A lysine set between two phenylalanines stands out at this binding site, a charge in the midst of oily side chains. The target is a cell division inhibitor from Verrucomicrobiota, possibly a single domain of it, and the binder is a helical minibinder of 69 residues.

Target sequence: MNPNSFTYSSNIKVSPACAYNWHESKDALIKLMPKNLIDIIKYSSIADGNELHLEIKVFFGLFKINWIAKIENVIKEKEFSDLQIKGPFKFWHHRHAFIAAKSADECIMEDQINFILPGGLIINFLFKPLAIWNLKRMFKMRHIKLKNALENI

Starting binder: DEKRERDRRDLFLVLFFFAQNALYYNPPGEPEARAVAANALIGAILVARFGPNDDPNMPPNYTEYYRRQ

In silico complex, binder last:
Amino acid sequence: MNPNSFTYSSNIKVSPACAYNWHESKDALIKLMPKNLIDIIKYSSIADGNELHLEIKVFFGLFKINWIAKIENVIKEKEFSDLQIKGPFKFWHHRHAFIAAKSADECIMEDQINFILPGGLIINFLFKPLAIWNLKRMFKMRHIKLKNALENI
Amino acid sequence: DEKRERDRRDLFLVLFFFAQNALYYNPPGEPEARAVAANALIGAILVARFGPNDDPNMPPNYTEYYRRQ
């Protein structure tokens, strides 16, 4: 089964290096995540083989998701990826790319996600539109938050 | 049956997570999410109770399987 694919891109008025290096900080994760819904259990710098451990609260805290991702495909100041190694998706791979724009003071930020929902082929076909709709809302808002954090310096 | 029960639970958690995110993330220019989130929650409950079995030939750790290809 081929993964479902989602991509969201926007332009930001900072260099690719600046945008990439902002993601190195724990403060970036805190600002991009819903504080009351996600706890950061383990944080590491962006390096191949490092892990991110999150605890995601669902249904007012009645259920918890332990989500663990491995950082991979790191190219400093250009890209990195997180691959789910524990969590409720059958597959989840998230590529962060920081692409040079026409100006050295601009960057195209691209988030590329490949994922498989549990439940097999029919479930993925039926729920892909919902997943894509949700990812668009999430990343549109994350890009707005990131722009506000970086462009107003 | 244990594999089926795990996959149905994981699907419920994913769908609930999506519905929860839709209510949390309200970017400008996007429509109100309440009705879609409510329908996603109903879908999650129905799948958890009545959903189809996973493919019996699919490996439990699809991440390792996919990366070998």
């Amino acid at each position: 089964m081929n993964p479902n694919s989602f991509t969201y891109s926007s332009n930001i008025k900072v260099s690719p290096a600046c945008a990439y290096n902002w993601h190195e900080s724990k403060d970036a994760l805190i600002k991009l995540m819903p504080k009351n819904l996600i706890d950061i259990i383990k944080y590491s710098s962006i390096a191949d083989g490092n892990e991110l451990h999150l605890e995601i609260k669902v249904f007012f805290g009645l259920f918890k998701i332990n989500w663990i991702a491995k950082i991979e495909n790191v190219i400093k100041e250009k890209e990195f990826s997180d691959l789910q190694i524990k969590g409720p998706f059958k597959f989840w791979h998230h590529r962060h790319a920081f692409i040079a724009a026409k100006s050295a003071d601009e960057c195209i930020m691209e988030d590329q996600i490949n994922f498989i929902l549990p439940g097999g082929l029919i479930i993925n076909f039926l729920f892909k539109p919902l997943a894509i709709w949700n990812l668009k809302r999430m990343f549109k808002m994350r890009h707005i938050k990131l722009k506000n954090a970086l462009e107003n310096i | 049956d244990e594999k089926r029960e795990r996959d149905r639970r994981d699907l419920f958690l994913v769908l609930f997570f999506f519905a929860q995110n839709a209510l949390y993330y309200n970017p400008p220019g996007e429509p109100e999410a309440r009705a879609v989130a409510a329908n996603a929650l109903i879908g999650a409950i129905l799948v958890a109770r009545f959903g189809p079995n996973d493919d019996p030939n699919m490996p439990p750790n699809y991440t390792e399987y996919y990366r070998r290809q």

All structures and outcomes here are computational estimates, and none has been measured. Each candidate mutates the reference, meaning the best binder so far, and is compared with it. Residues belong to the binder unless marked as the target's.

## Candidate 1: Position 16

What does Phe16Leu, a branched chain in place of a ring, do in the first helix?

Prediction: The mutation is computed to be favorable and becomes the reference. Phe16 lies against target Val58 and Phe59; leucine keeps both and also meets target Phe63, suggesting a better fit to this hydrophobic patch. Contacts shift elsewhere too: Tyr24 leaves target Leu37 and hydrogen bonds to target Lys145.

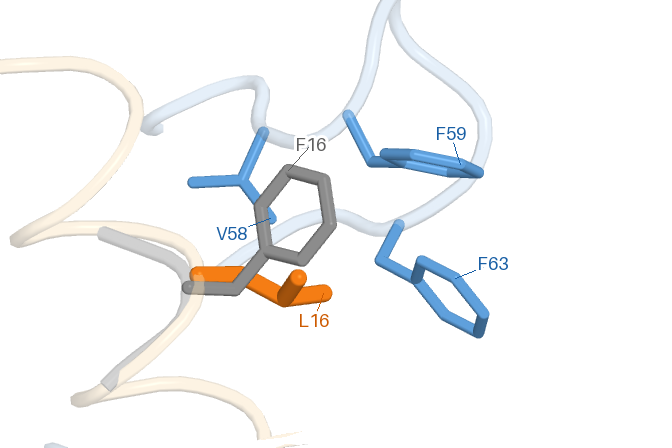
Phe16Leu, with the old side chain gray, the new one orange, and target Val58, Phe59 and Phe63 blue. The close-ups each come from a single predicted structure, whose polar contacts are dashed; a bond that most other predictions lack is treated as absent in the text.

## Candidate 2: Position 15

How does Leu15Glu fare, putting a charge beside an aromatic ring of the target?

Prediction: It is predicted to be harmless, and the reference stays. Glutamate rests on target Phe127 as leucine does, probably through the carbons of its stem. Nearby, Phe18 gives up target Leu117 and a backbone hydrogen bond to target Asn134, but reaches target Leu135.

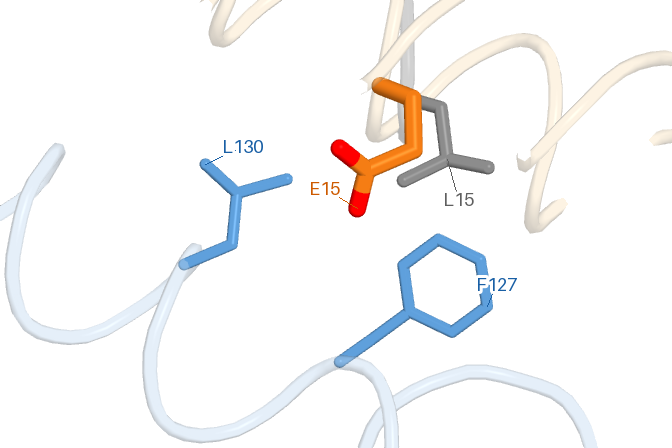
Leu15Glu beside target Phe127 and Leu130.

## Candidate 3: Positions 39 and 53

What follows from Asn39Ala/Asn53Pro, which removes amides from the second helix and the loop after it?

Prediction: The pair is computed to be strongly favorable and is carried forward. Asn53 only grazes target Gly119, whereas proline settles against target Ile122 and Ile123. Ala39 brushes target Leu130, where asparagine has no lasting partner. Proline plausibly covers nonpolar surface while stiffening the loop, but neither mutation is tested alone.

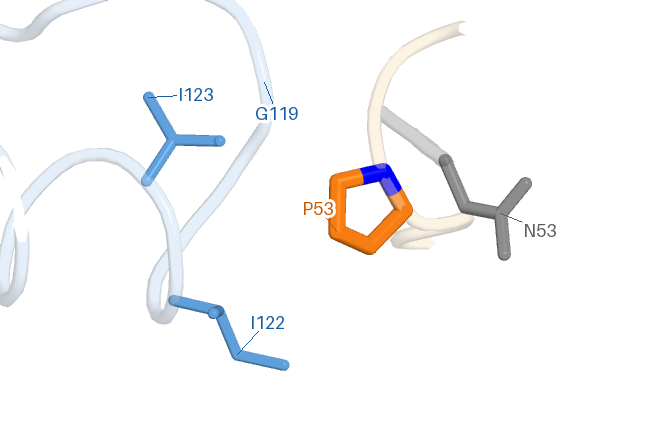
Asn53Pro with target Gly119, Ile122 and Ile123.

## Candidate 4: Position 62

Does a larger ring in the third helix, Tyr62Trp, make a difference?

Prediction: The swap is computed to be neutral and is not kept. Both rings touch target Ile116, but tryptophan exchanges target Phe91 for target Met1 and Lys90. The trade appears to be even.

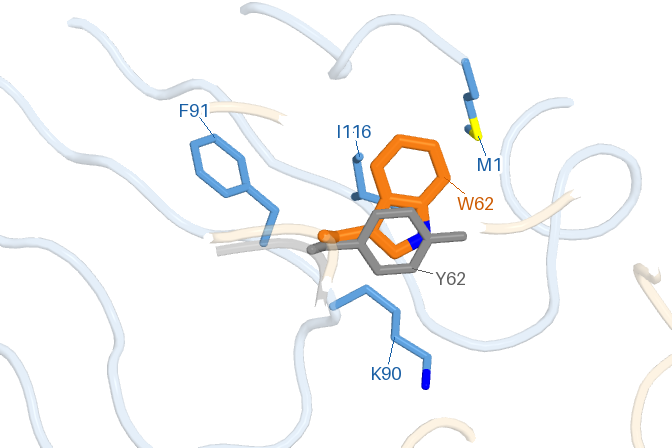
Tyr62Trp among target Met1, Lys90, Phe91 and Ile116.

## Candidate 5: Positions 17 and 52

What if Phe17Val/Pro52Tyr takes a ring from the first helix and adds one to a loop?

Prediction: Together they are predicted to be harmless, leaving the reference in place. Valine retains target Val58 but loses target Ile56. Tyr52 lies on target Gly119 and Ile123, where proline only skims the glycine. A gain may offset a loss, or both may matter little.

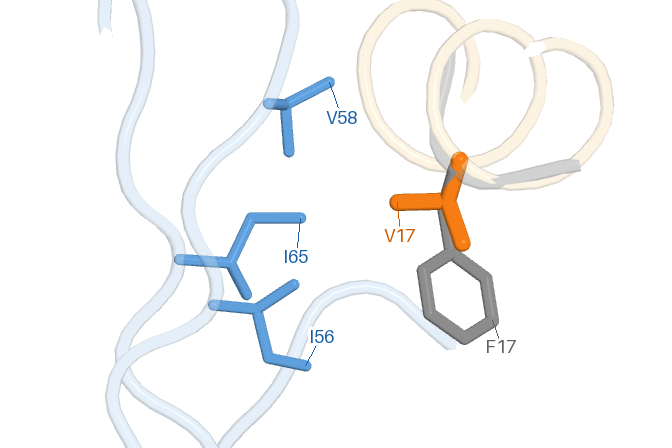
Phe17Val facing target Ile56, Val58 and Ile65.

## Candidate 6: Positions 15 and 66

How does the interface take Leu15Tyr/Tyr66Ile, in the first and third helices?

Prediction: The effect is computed to be neutral, so neither mutation is adopted. Position 15 still meets target Phe127, and position 66 still meets target Pro3 and Phe91, so rings and branched chains both seem to serve. Leu13 slips off target Phe63 without evident cost.

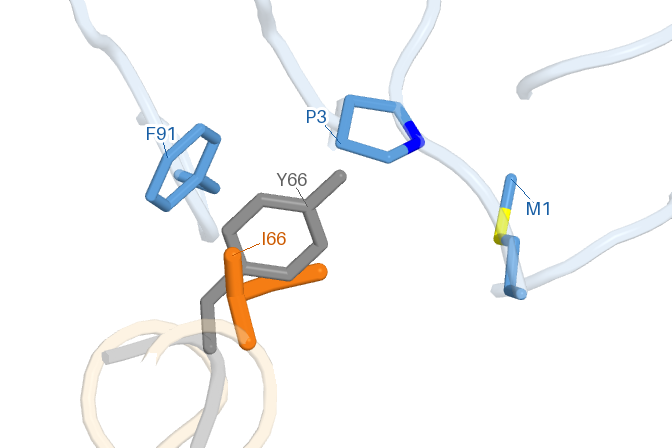
Tyr66Ile near target Met1, Pro3 and Phe91.

## Candidate 7: Positions 11 and 13

What comes of Leu11Tyr/Leu13Ala, enlarging one side chain of the first helix and shrinking another?

Prediction: This combination is predicted to be very harmful and is dropped. Tyr11 keeps leucine's partners, target Pro118 and Ile123. Ala13 holds target Ile65 but loses target Phe63, and Pro53 parts from target Ile122. Candidate 6 loses the same phenylalanine contact harmlessly, so that alone is a poor explanation. Thinner packing at 13 or crowding at 11 could be responsible.

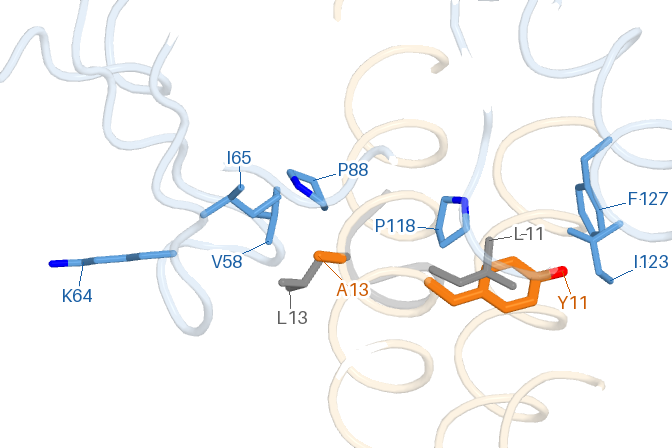
Leu11Tyr/Leu13Ala with target residues including Ile65, Pro118 and Ile123.

## Candidate 8: Position 18

What happens when Phe18Leu trims a well-surrounded ring in the first helix?

Prediction: Leucine is predicted to be harmless, and the reference is unchanged. It gives up target Phe89, Leu117 and Leu130 while staying against target Ala131 and Asn134, with the backbone hydrogen bond to the latter intact. Ala22 adds its own backbone bond to that asparagine. The ring apparently contributes less than its contacts suggest.

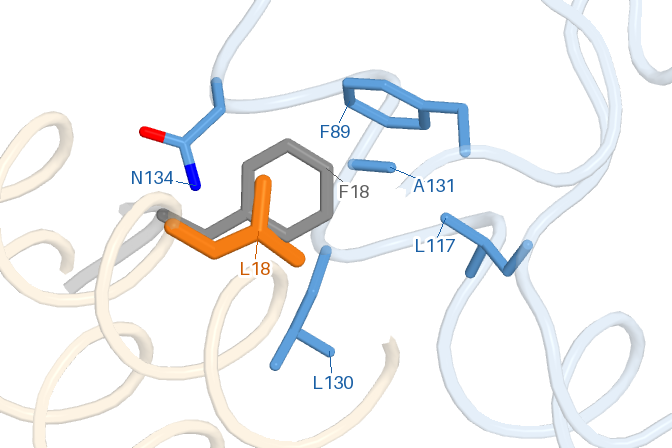
Phe18Leu amid target Phe89, Leu117, Leu130, Ala131 and Asn134.

## Candidate 9: Position 26

Does a shorter polar side chain, Asn26Ser, matter in the loop after the first helix?

Prediction: It is computed to be neutral and goes no further. Serine preserves the hydrogen bond to target Arg137, though it no longer packs against that residue, and Ala22 picks up target Trp133. A hydroxyl seems an adequate substitute for the amide.

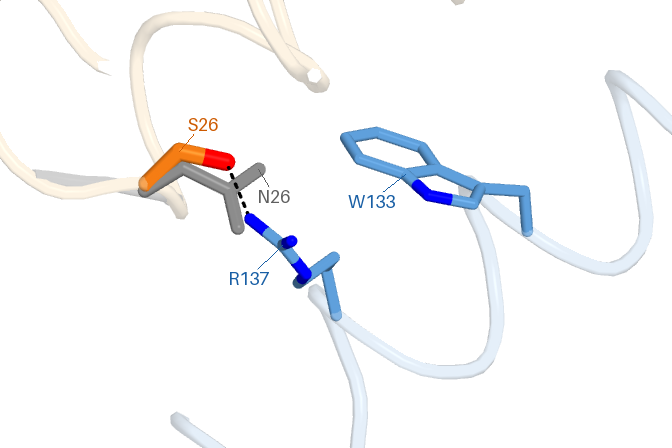
Asn26Ser next to target Trp133 and Arg137.

## Candidate 10: Position 67

What does the charge reversal Arg67Glu do in the third helix?

Prediction: The reversal is predicted to be harmless but is not retained. Arginine forms a salt bridge with target Glu72 while sitting near the like charge of target Lys70. Glutamate pairs with that lysine instead, and both lean on target Leu83. With opposite charges side by side, the target can apparently accommodate either sign.

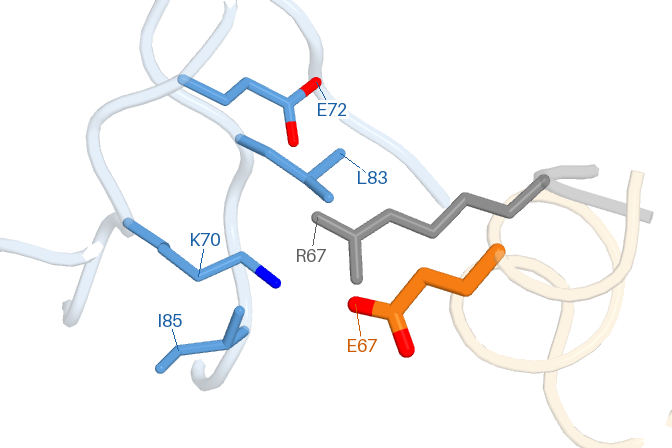
Arg67Glu with target Lys70, Glu72, Leu83 and Ile85.

## Candidate 11: Positions 12 and 14

How does the first helix fare with Phe12Gln/Val14Tyr, losing one ring and gaining another?

Prediction: The pair is computed to be strongly unfavorable and is discarded. Phe12 rests on target Phe63, but glutamine finds no stable partner. Tyr14 keeps target Pro88 and Phe89 and extends to target Leu117 and Pro118, while Asp10 loses both of those prolines. The missing aromatic contact, the bulk of tyrosine, or both may be the cause.

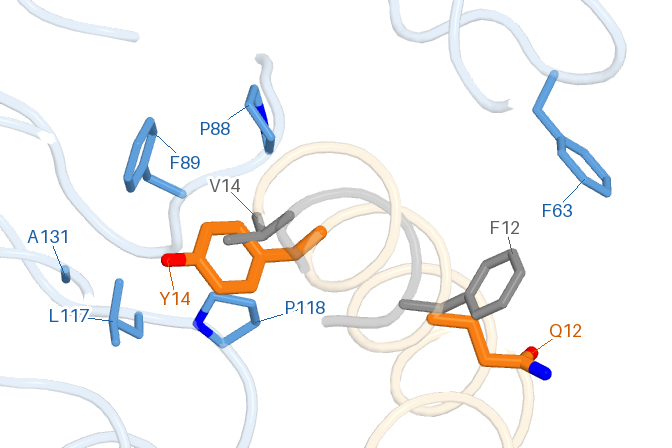
Phe12Gln/Val14Tyr with target Phe63, Pro88, Phe89, Leu117 and Pro118.

## Candidate 12: Positions 15 and 30

What is the effect of Leu15Asn/Glu30Arg, an amide in the first helix and a reversed charge in the following loop?

Prediction: These mutations are predicted to be harmful, and the reference stands. Asn15 still touches target Phe127, but the salt bridge from Glu30 to target Arg137 gives way to neighboring positive charges. Since position 15 tolerates other replacements, repulsion is the likelier cause, although it is not isolated.

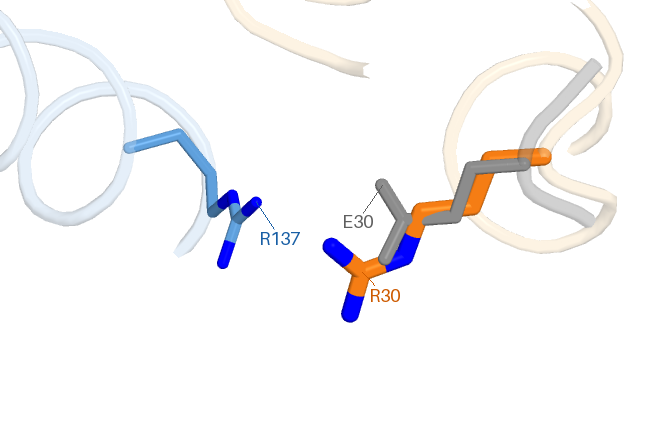
Glu30Arg beside target Arg137.

## Candidate 13: Positions 7 and 18

Where does Asp7Trp/Phe18Asn lead, with a ring added early in the first helix and one removed later?

Prediction: The result is computed to be unfavorable and is set aside. Trp7 forfeits the salt bridge to target Lys90 and scarcely reaches target Pro118. Asn18 keeps target Leu130 and adds a side-chain hydrogen bond to target Asn134, but leaves target Phe89, Leu117 and Ala131. Pro53 also comes away from target Ile122 and Ile123, so several losses could contribute.

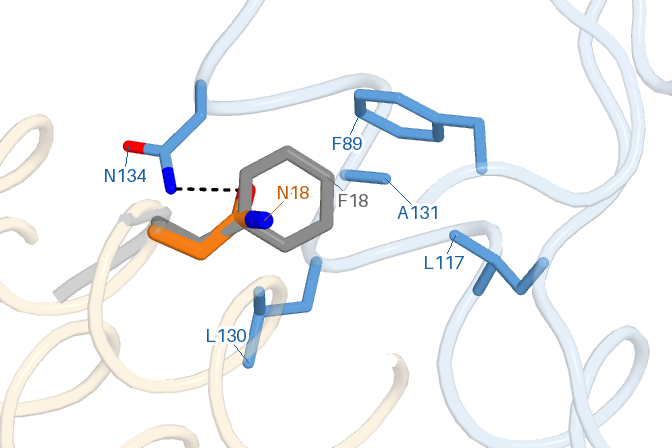
Phe18Asn among target Phe89, Leu117, Leu130, Ala131 and Asn134.

## Candidate 14: Position 14

What does one more carbon, Val14Leu, bring to the first helix?

Prediction: The addition is predicted to be harmless, and the reference keeps valine. Leucine holds target Pro88 and Phe89 and adds target Pro118. There seems to be room for modest growth, with no computed reward.

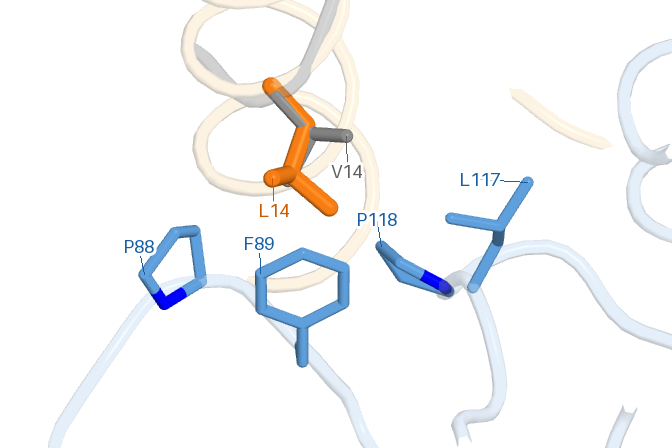
Val14Leu against target Pro88, Phe89, Leu117 and Pro118.

## Candidate 15: Positions 21 and 67

How does Asn21Leu/Arg67Tyr play out, making the first and third helices less polar?

Prediction: The change is computed to be neutral and is not carried on. Like asparagine, Leu21 only brushes target Asn134 and Met138, so it probably buries little. Tyr67 replaces the salt bridge to target Glu72 with a hydrogen bond and stays on target Leu83.

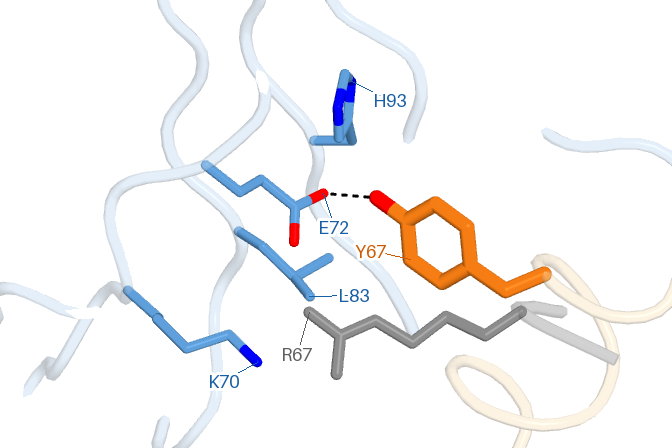
Arg67Tyr near target Lys70, Glu72, Leu83 and His93.

## Candidate 16: Positions 12 and 67

And if that tyrosine comes with a methionine in the first helix, as Phe12Met/Arg67Tyr?

Prediction: This pairing too is predicted to be harmless, with no change of reference. Tyr67 again meets target Glu72 and Leu83. Met12 maintains the contact with target Phe63 that glutamine loses in candidate 11, which suggests that a flexible nonpolar chain can stand in for the ring.

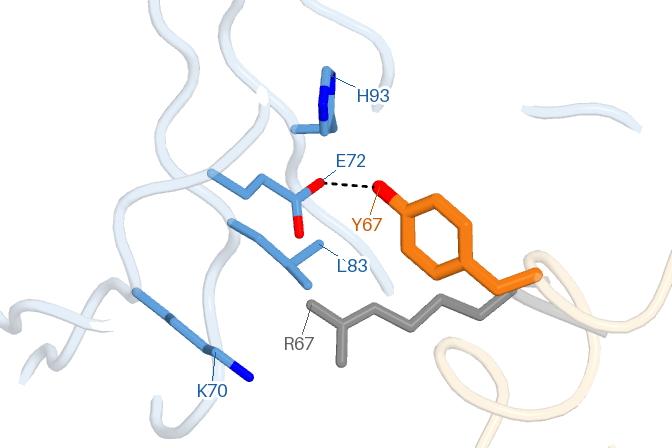
Arg67Tyr in this candidate, with target Lys70, Glu72, Leu83 and His93.

## Candidate 17: Positions 18 and 58

What happens when Phe18Glu/Met58Asp turns hydrophobic residues into acids, in the first helix and the loop before the third?

Prediction: The pair is predicted to be helpful and becomes the reference. Glu18 leaves target Phe89 and Leu117 but stays on target Leu130 and Ala131, and it bonds to target Asn134 through its side chain as well as its backbone. Position 58 moves from target Met1 to a salt bridge with target Lys90 and a contact with target Gly120. The new polar partners plausibly outweigh the lost packing, though neither mutation can be credited alone.

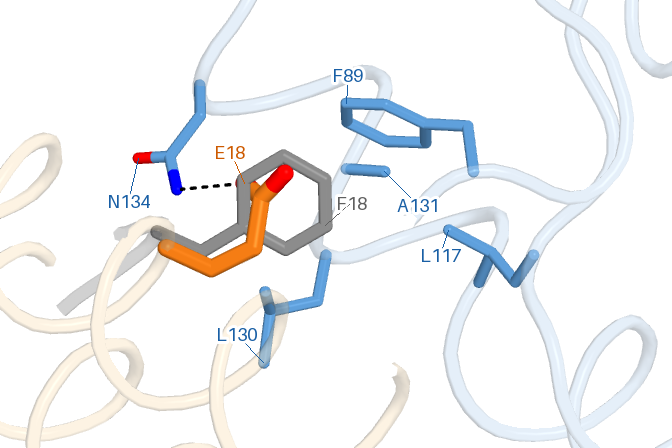
Phe18Glu with target Phe89, Leu117, Leu130, Ala131 and Asn134.

## Candidate 18: Position 24

What does Tyr24Asn do near the end of the first helix?

Prediction: It is computed to be unfavorable, so tyrosine stays. The ring lies against target Pro34 and Leu37, whereas asparagine hardly reaches the leucine. A short amide probably cannot cover this nonpolar patch.

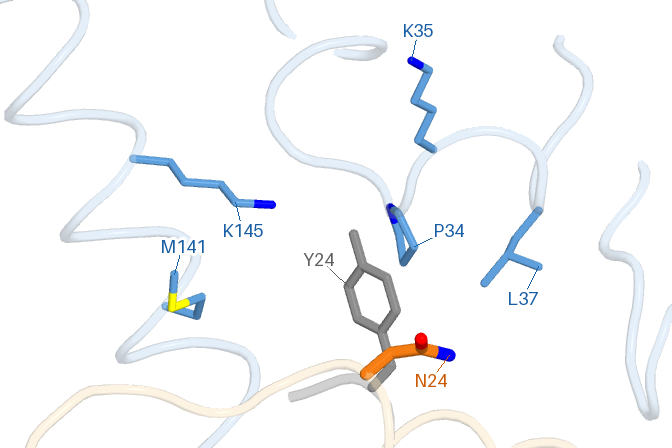
Tyr24Asn with target Pro34, Lys35, Leu37, Met141 and Lys145.

## What the target wants

The best design overall is candidate 17, which carries Phe16Leu/Phe18Glu/Asn39Ala/Asn53Pro/Met58Asp. It is computed to be far more favorable than the start, and its interface is predicted with confidence.

Final binder: DEKRERDRRDLFLVLLFEAQNALYYNPPGEPEARAVAAAALIGAILVARFGPPDDPNDPPNYTEYYRRQ

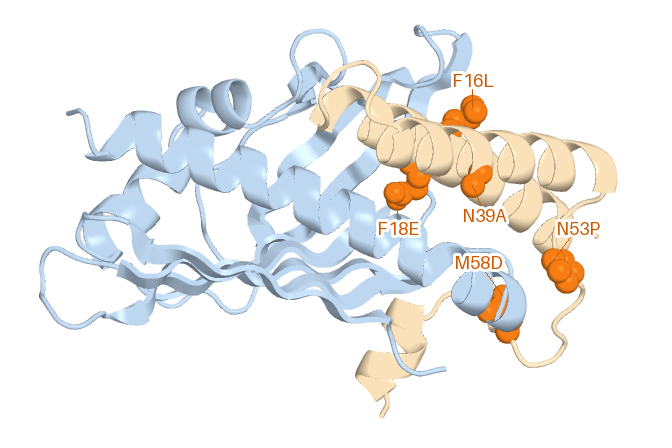
The whole final complex, with the target pale blue, the binder pale orange, and side chains that differ from the start as orange spheres.

The predictions favor a largely hydrophobic first helix to carry the interface. Phe12, Leu13, Leu16 and Phe17 cover the target patch around Val58, Phe63 and Ile65. Leu11 and Val14 meet target Pro118, and Tyr24 covers target Pro34 and Leu37. Leucine is preferred to phenylalanine at 16, while methionine is tolerated at 12 and leucine at 14. The largest computed gain comes with alanine at 39 together with proline at 53, the latter against target Ile122 and Ile123.

Around this core, the predictions favor acids with specific partners: Asp7 and Asp58 at target Lys90, and Glu18 at target Asn134, with 18 and 58 supported only as a pair. Positions 15 and 67 accept varied chemistry.

They disfavor a short amide at 24. Judging from paired mutations only, they also caution against tyrosine at 11 or 14, stripping nonpolar bulk from 12 or 13, arginine at 30 beside target Arg137, and tryptophan at 7 combined with asparagine at 18.